The target is human Sushi domain-containing protein 2 (SUSD2): RLASAFGDPHFVTFDGTNFTFNGRGEYVLLEAALTDLRVQARAQPGTMSNGTETRGTGLTAVAVQEGNSDVVEVRLANRTGGLEVLLNQEVLSFTEQSWMDLKGMFLSVAAGDRVSIMLASGAGLEVSVQGPFLSVSVLLPEKFLTHTHGLLGTLNNDPTDDFTLHSGRVLPPGTSPQELFLFGANWTVHNASSL

Our starting nanobody, numbered sequentially along its chain, is: EVQLVESGGGLVQPGGSLRLSCAASGFTFSSYAMSWVRQAPGKGLEWIGRIYSGGSTSYNPSLKSLVTISRDNSKNTLYLQMNSLRAEDTATYYCAKTRWTFTSGTLEYTFDYWGQGTTVTVSS

This is the structural model for those sequences.
């Protein structure tokens, strides 16, 4: 099942719910206890070529870890306009290779503007450049059914509970933009949980 | 042609230390996970550990306190540091190119190429 985040930033949940959350900070896209999978993203204003900020926010970095895997962060490269990959907080070079066997994952880079990650669970992550921001896609195999939460929603074939807060409380369908902002802010990553 | 050449074996006293090397060629060393495996005389193969492309490691829990695996991707060389050696560590030590496959929803590691081995003898 596929979920995505792109643009300013616009989210499509695993169950097909669409929403926009124009937050600034670091957020949980996905947590799945089944495999201890964590996907987090940074949302911020983009930087235009003249050094000024974009009017809205979008994703500028995404990080993933599953269980005791290596930690991979993919972010916009400040100087080249493409993507930069960090492995356990150290920048990687792809001058001699386009893929790597990492602990708990397989990492592949295409043309400096697309990064693909396959996790040991079979979960997949694809990151590409979209204007001043990232486009992120997450693919989950069927075994994750009923095991997900975060901004990409619950994977249970029921979009009505995709706006589930940390507490377990569910915001109803037709939630106002102000209430959607509370949902997004509820999934803020704090320093102790940051990848 | 893939080649893996181990070196650094020899005679060492109990309690001693030894560092083994494995020179690799014929493939993009920096992309692959690599493993150390040993075989004591008359015994089966025992996996020691694996080092991944980025330097993270996984170890056989029974050996974790005795060994450290490292790599130097600029020299295409894999290392095994062994400390506090005992007679039971007498074995032929092999480096192996690790291959991962995703089978039945699970990541599995197998070995597709092996070196000739280097013999370590721990004896008074």

All the structures and binding effects we discuss are predicted by computer, and none is measured.

## Design 1: Two CDR3 threonines

We begin by changing the binder's threonine 98 to glycine and threonine 110 to tyrosine. Neither threonine has a steady contact with SUSD2.

The design ranks about level with the start, which remains our template. Gly98 only grazes target Asp101, and Tyr110 finds no partner.

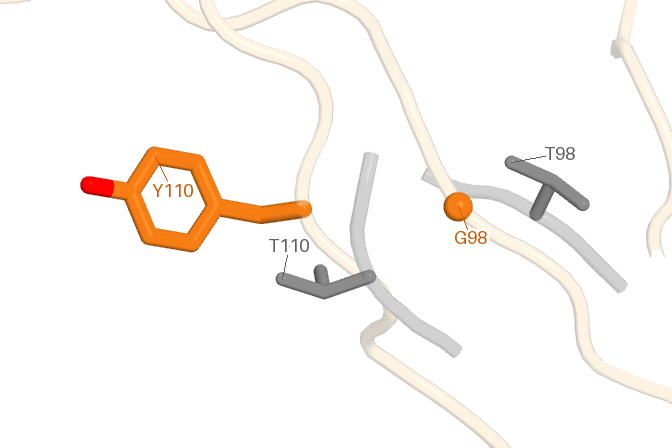
Threonine 98 to glycine and threonine 110 to tyrosine, with old side chains gray, new ones orange, and target residues, blue in other close-ups, too distant to draw. Here and below, any dashes link polar atoms that lie close in one sampled model; the text follows the consensus of the predictions, so the two can differ.

## Design 2: Positions 50 and 98

Next come arginine 50 to valine and threonine 98 to glycine, both at positions without lasting target contact.

Together they are expected to hurt slightly, so the template stays. Val50 makes no steady contact either. Binder Trp100 gains contacts while Phe102 loses one, leaving the decline unexplained.

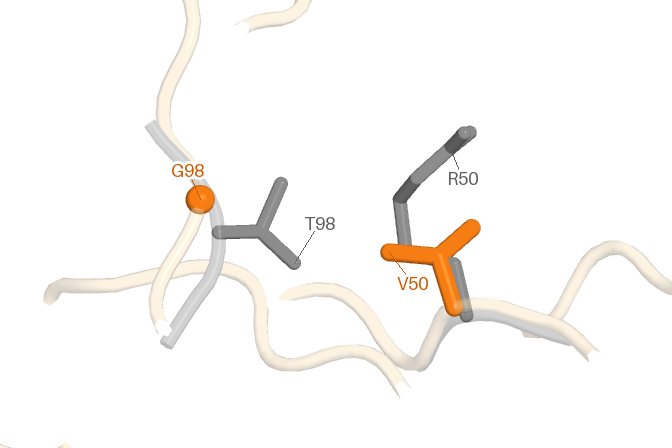
Arginine 50 to valine and threonine 98 to glycine.

## Design 3: Positions 58 and 98

Now we pair serine 58 to tyrosine with threonine 98 to glycine. Ser58, in CDR2, lightly touches target Lys103.

This ranks far worse and is dropped. No reliable binding arrangement emerges. Since Gly98 causes no such collapse in the earlier designs, suspicion falls on the bulky tyrosine.

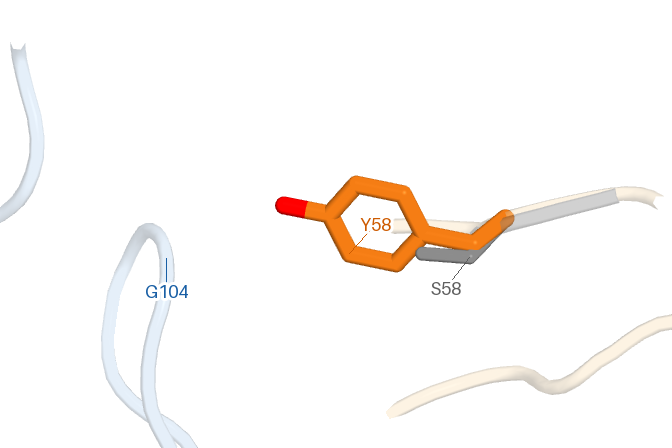
Serine 58 to tyrosine near target Gly104, with the old binder overlaid on the new pose.

## Design 4: Positions 98 and 106

Here threonine 98 to glycine accompanies threonine 106 to tyrosine. Thr106, in CDR3, just reaches target Ala120.

The pair ranks slightly better and becomes the template. Tyr106 brushes target Ala120, Ser121, Gly122 and Lys143. Meanwhile, binder Trp100 gains hydrogen bonds to the target backbone at Leu102 and Met105. These may anchor CDR3, though neither substitution earns the credit alone.

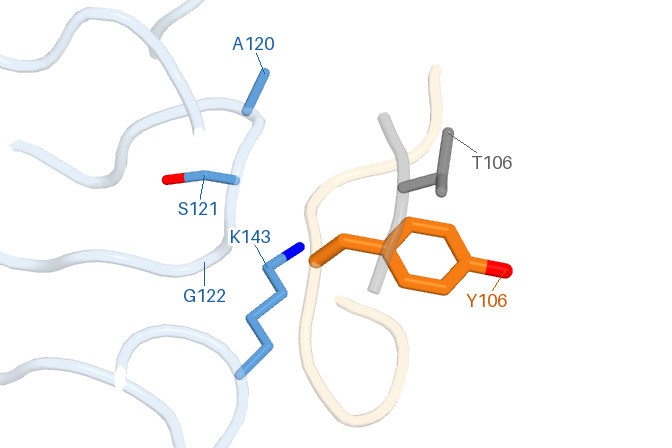
Threonine 106 to tyrosine beside target Ala120, Ser121, Gly122 and Lys143.

## Design 5: Hydrophobic residues in CDR3

We change tryptophan 100 to tyrosine and leucine 107 to isoleucine. Besides its hydrogen bonds, Trp100 rests against target Asp101 and Gly104. Leu107 nestles against target Met105, Met118, Leu119 and Ala120.

The ranking is slightly worse, and we keep neither. Tyr100 still packs and hydrogen-bonds, but Ile107 loses both methionines. Branching nearer the backbone may suit this greasy patch less well.

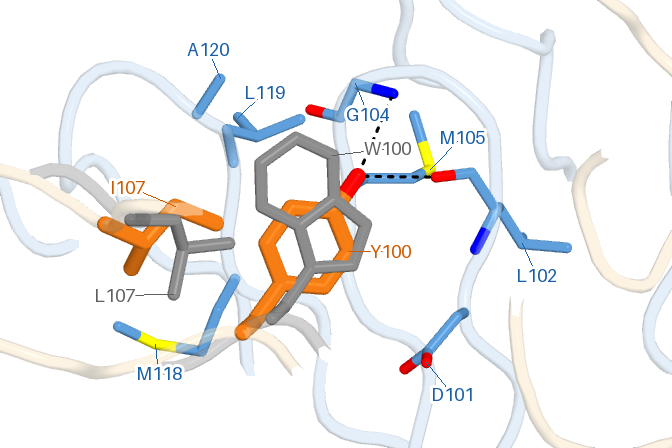
Tryptophan 100 to tyrosine and leucine 107 to isoleucine, with target residues including Asp101, Met105, Met118 and Ala120.

## Design 6: Asparagines and a threonine

The substitutions are serine 56 to asparagine, serine 58 to asparagine and tyrosine 106 to threonine. Ser56 hydrogen-bonds to target Asp70, both serines touch target Lys103, and Tyr106 has only glancing contacts.

This combination is expected to hurt greatly, so we discard it. The binder can no longer be placed with confidence. Perhaps the larger amides disturb CDR2's fit, but we cannot separate the three effects.

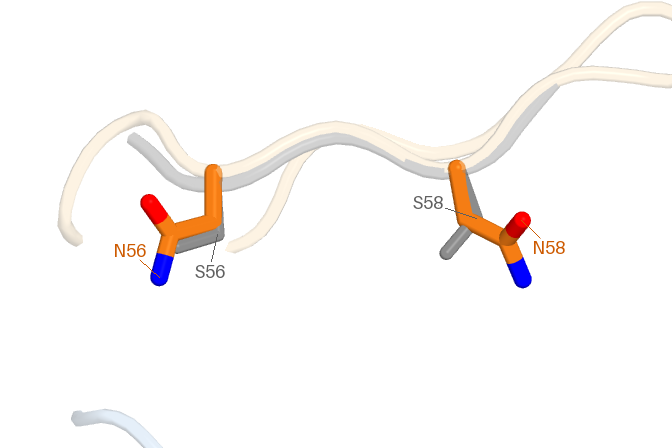
Serine 56 to asparagine and serine 58 to asparagine, with the old binder overlaid on the new pose.

## Design 7: Positions 30 and 109

Consider serine 30 to arginine with tyrosine 109 to phenylalanine. Ser30, in CDR1, hydrogen-bonds to target Gln97, while Tyr109, in CDR3, has no steady partner.

The design ranks better, and both substitutions enter the template. Arg30 lies along target Glu96 and Gln97 and forms a salt bridge with the glutamate. Phe109 merely skims target Asp101, so the charge pairing is the likelier explanation, although it is not tested alone.

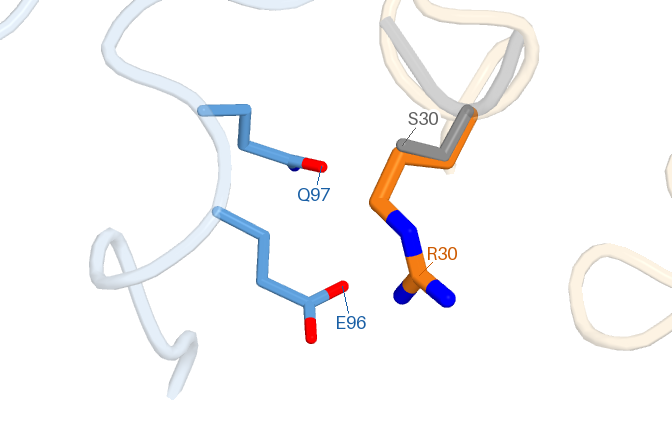
Serine 30 to arginine beside target Glu96 and Gln97.

## Design 8: Tyrosines in CDR2

We try glycine 54 to tyrosine and serine 58 to tyrosine. Gly54 grazes target Leu87, Met100 and Leu102, and Ser58 grazes target Lys103.

The result ranks far worse and is set aside. With no trustworthy pose, we can only suspect crowding or lost glycine flexibility. Notice that Tyr58 again accompanies a steep fall.

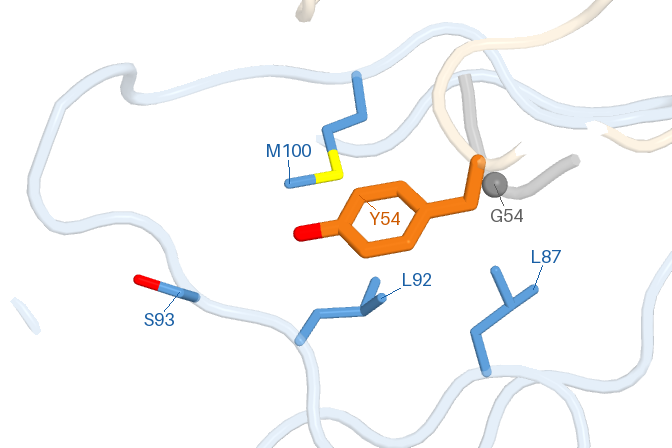
Glycine 54 to tyrosine near target Leu87, Leu92, Ser93 and Met100.

## Design 9: Positions 53 and 107

Now take serine 53 to phenylalanine and leucine 107 to valine. Ser53, in CDR2, contacts target Met100 and bonds backbone to backbone with target Asp101. Leu107 covers the methionine patch and makes a similar bond with target Ala120.

These substitutions are expected to hurt, and the template holds. Phe53 adds packing against target Leu87, Gln97 and Leu102, but the shorter Val107 loses both methionines and the backbone bond. That loss plausibly outweighs the gain.

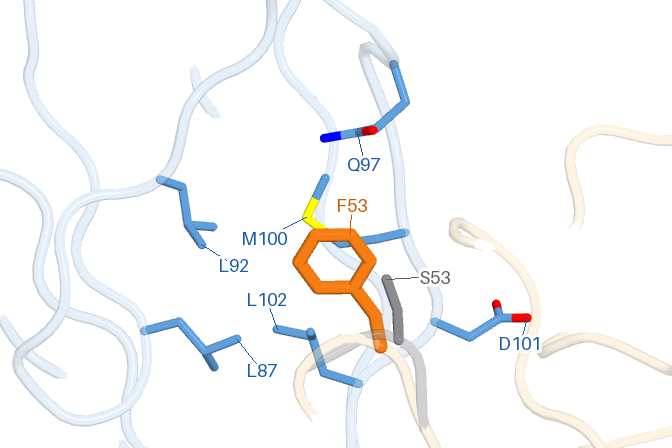
Serine 53 to phenylalanine among target residues including Leu87, Gln97, Met100 and Leu102.

## Design 10: Along CDR3

We combine tyrosine 106 to threonine, phenylalanine 109 to tyrosine and threonine 110 to alanine. Tyr106 brushes the target around Ser121, Phe109 skims target Asp101, and Thr110 has no steady contact.

This ranks slightly better, giving a new template. Thr106 settles against target Ser121, while Tyr109 and Ala110 have no lasting partners. Target Asp101 gains a hydrogen bond from the backbone of binder Trp100 and loses one from binder Ala33, suggesting a subtle shift in fit. Restoring Thr106 without apparent cost also points toward the asparagines in design 6.

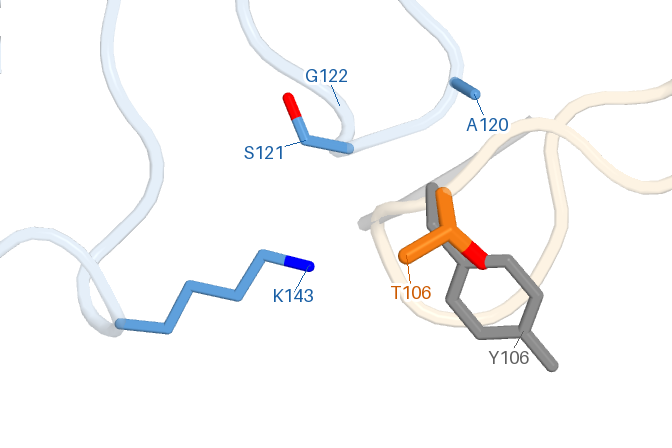
Tyrosine 106 to threonine beside target Ala120, Ser121, Gly122 and Lys143.

## Design 11: Positions 108 and 110

Next are glutamate 108 to threonine and alanine 110 to threonine. Neither original CDR3 residue steadily touches SUSD2.

The pair ranks worse and is not kept. Neither threonine engages the target, but Trp100's backbone bond to target Asp101 disappears, hinting at an indirect effect on loop shape.

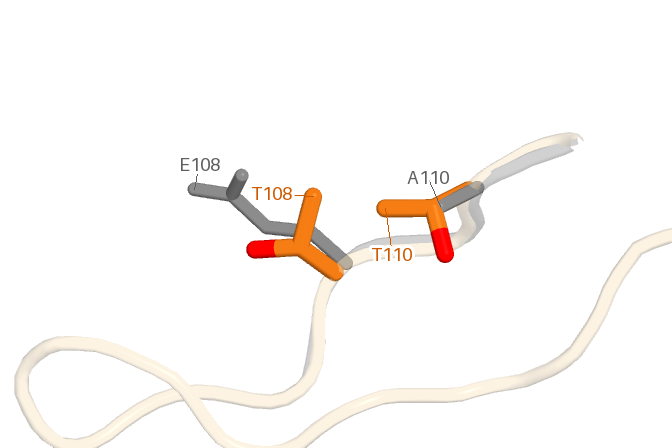
Glutamate 108 to threonine and alanine 110 to threonine.

## Design 12: CDR1 and position 110

We change threonine 28 to lysine, serine 35 to threonine and alanine 110 to threonine. Only Thr28 touches the target, faintly, at Glu96.

The ranking hardly moves, and the template stands. Lys28 forms no salt bridge with that glutamate, so a nearby positive charge seems insufficient. Trp100 again loses its backbone bond.

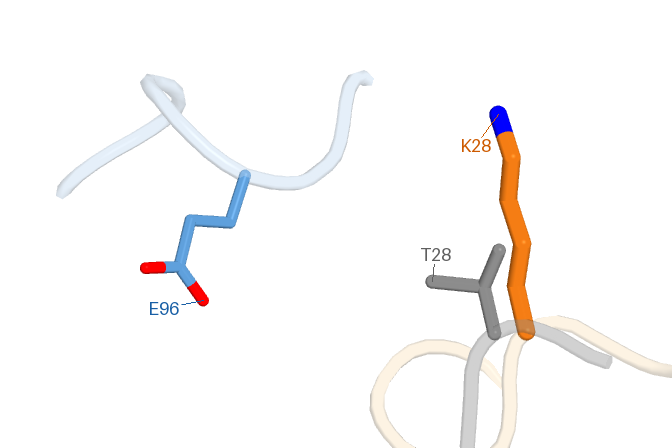
Threonine 28 to lysine near target Glu96.

## Design 13: Changing charges

Here we make serine 58 to aspartate, glutamate 108 to lysine and alanine 110 to threonine. Of the old residues, only Ser58 reaches the target, at Lys103.

The expected effect is roughly neutral, leaving the template unchanged. Asp58 forms a salt bridge with that lysine, so this position can accept a small acidic residue. Trp100's backbone bond vanishes, as it does whenever Thr110 returns. Two of those three designs rank level, so that loss alone cannot explain design 11.

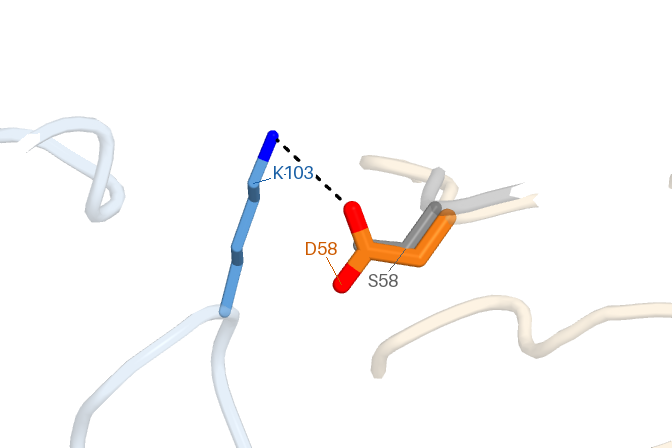
Serine 58 to aspartate beside target Lys103.

## Design 14: Positions 52, 57 and 100

We try tyrosine 52 to alanine, threonine 57 to glutamine and tryptophan 100 to arginine. In CDR2, Tyr52 lies across target Asp101, Leu102 and Lys103, and Thr57's backbone bonds to that lysine. Trp100 engages target Asp101, Leu102, Gly104 and Met105.

The design ranks far worse, and we leave it. Gln57 keeps the backbone bond, but Ala52 loses target Asp101. Arg100 leans on target Trp99 and Phe106 without any of tryptophan's hydrogen bonds. Removing the aromatics probably undermines the central interface, though their shares are unknown.

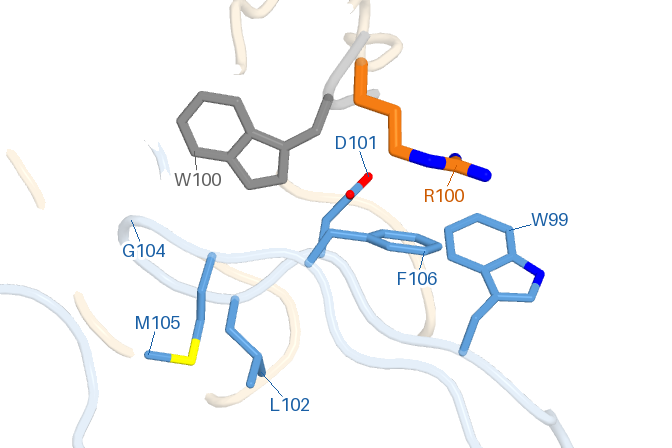
Tryptophan 100 to arginine among target Trp99, Asp101, Leu102, Gly104, Met105 and Phe106.

## What the predictions favor

Design 10 is the best overall and ranks far better than the start. It carries serine 30 to arginine, threonine 98 to glycine and threonine 110 to alanine.

Its sequence is: EVQLVESGGGLVQPGGSLRLSCAASGFTFRSYAMSWVRQAPGKGLEWIGRIYSGGSTSYNPSLKSLVTISRDNSKNTLYLQMNSLRAEDTATYYCAKGRWTFTSGTLEYAFDYWGQGTTVTVSS

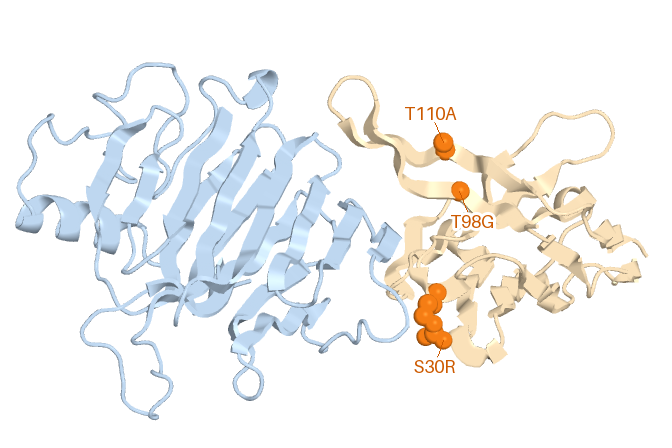
The final complex, with the target pale blue, the binder pale orange and side chains that differ from the start as orange spheres.

The predictions favor a binder that follows the target strand from Trp99 to Leu102. Binder Ser31 and Ser53 make backbone hydrogen bonds to it, while Tyr32, Tyr52 and Trp100 supply aromatic packing. They also favor a long, positive side chain at binder position 30 to reach target Glu96, and leucine at 107 to cover target Met105 and Met118.

Near target Asp70 and Lys103, the preference appears to be for small polar residues: serine at binder position 56, and serine or aspartate at 58. Because the substitutions come in groups, the cautions are inferences too. The predictions lean against tyrosine at 58 and perhaps 54, paired asparagines at 56 and 58, isoleucine or valine at 107, and removing the aromatic rings at 52 and 100 together.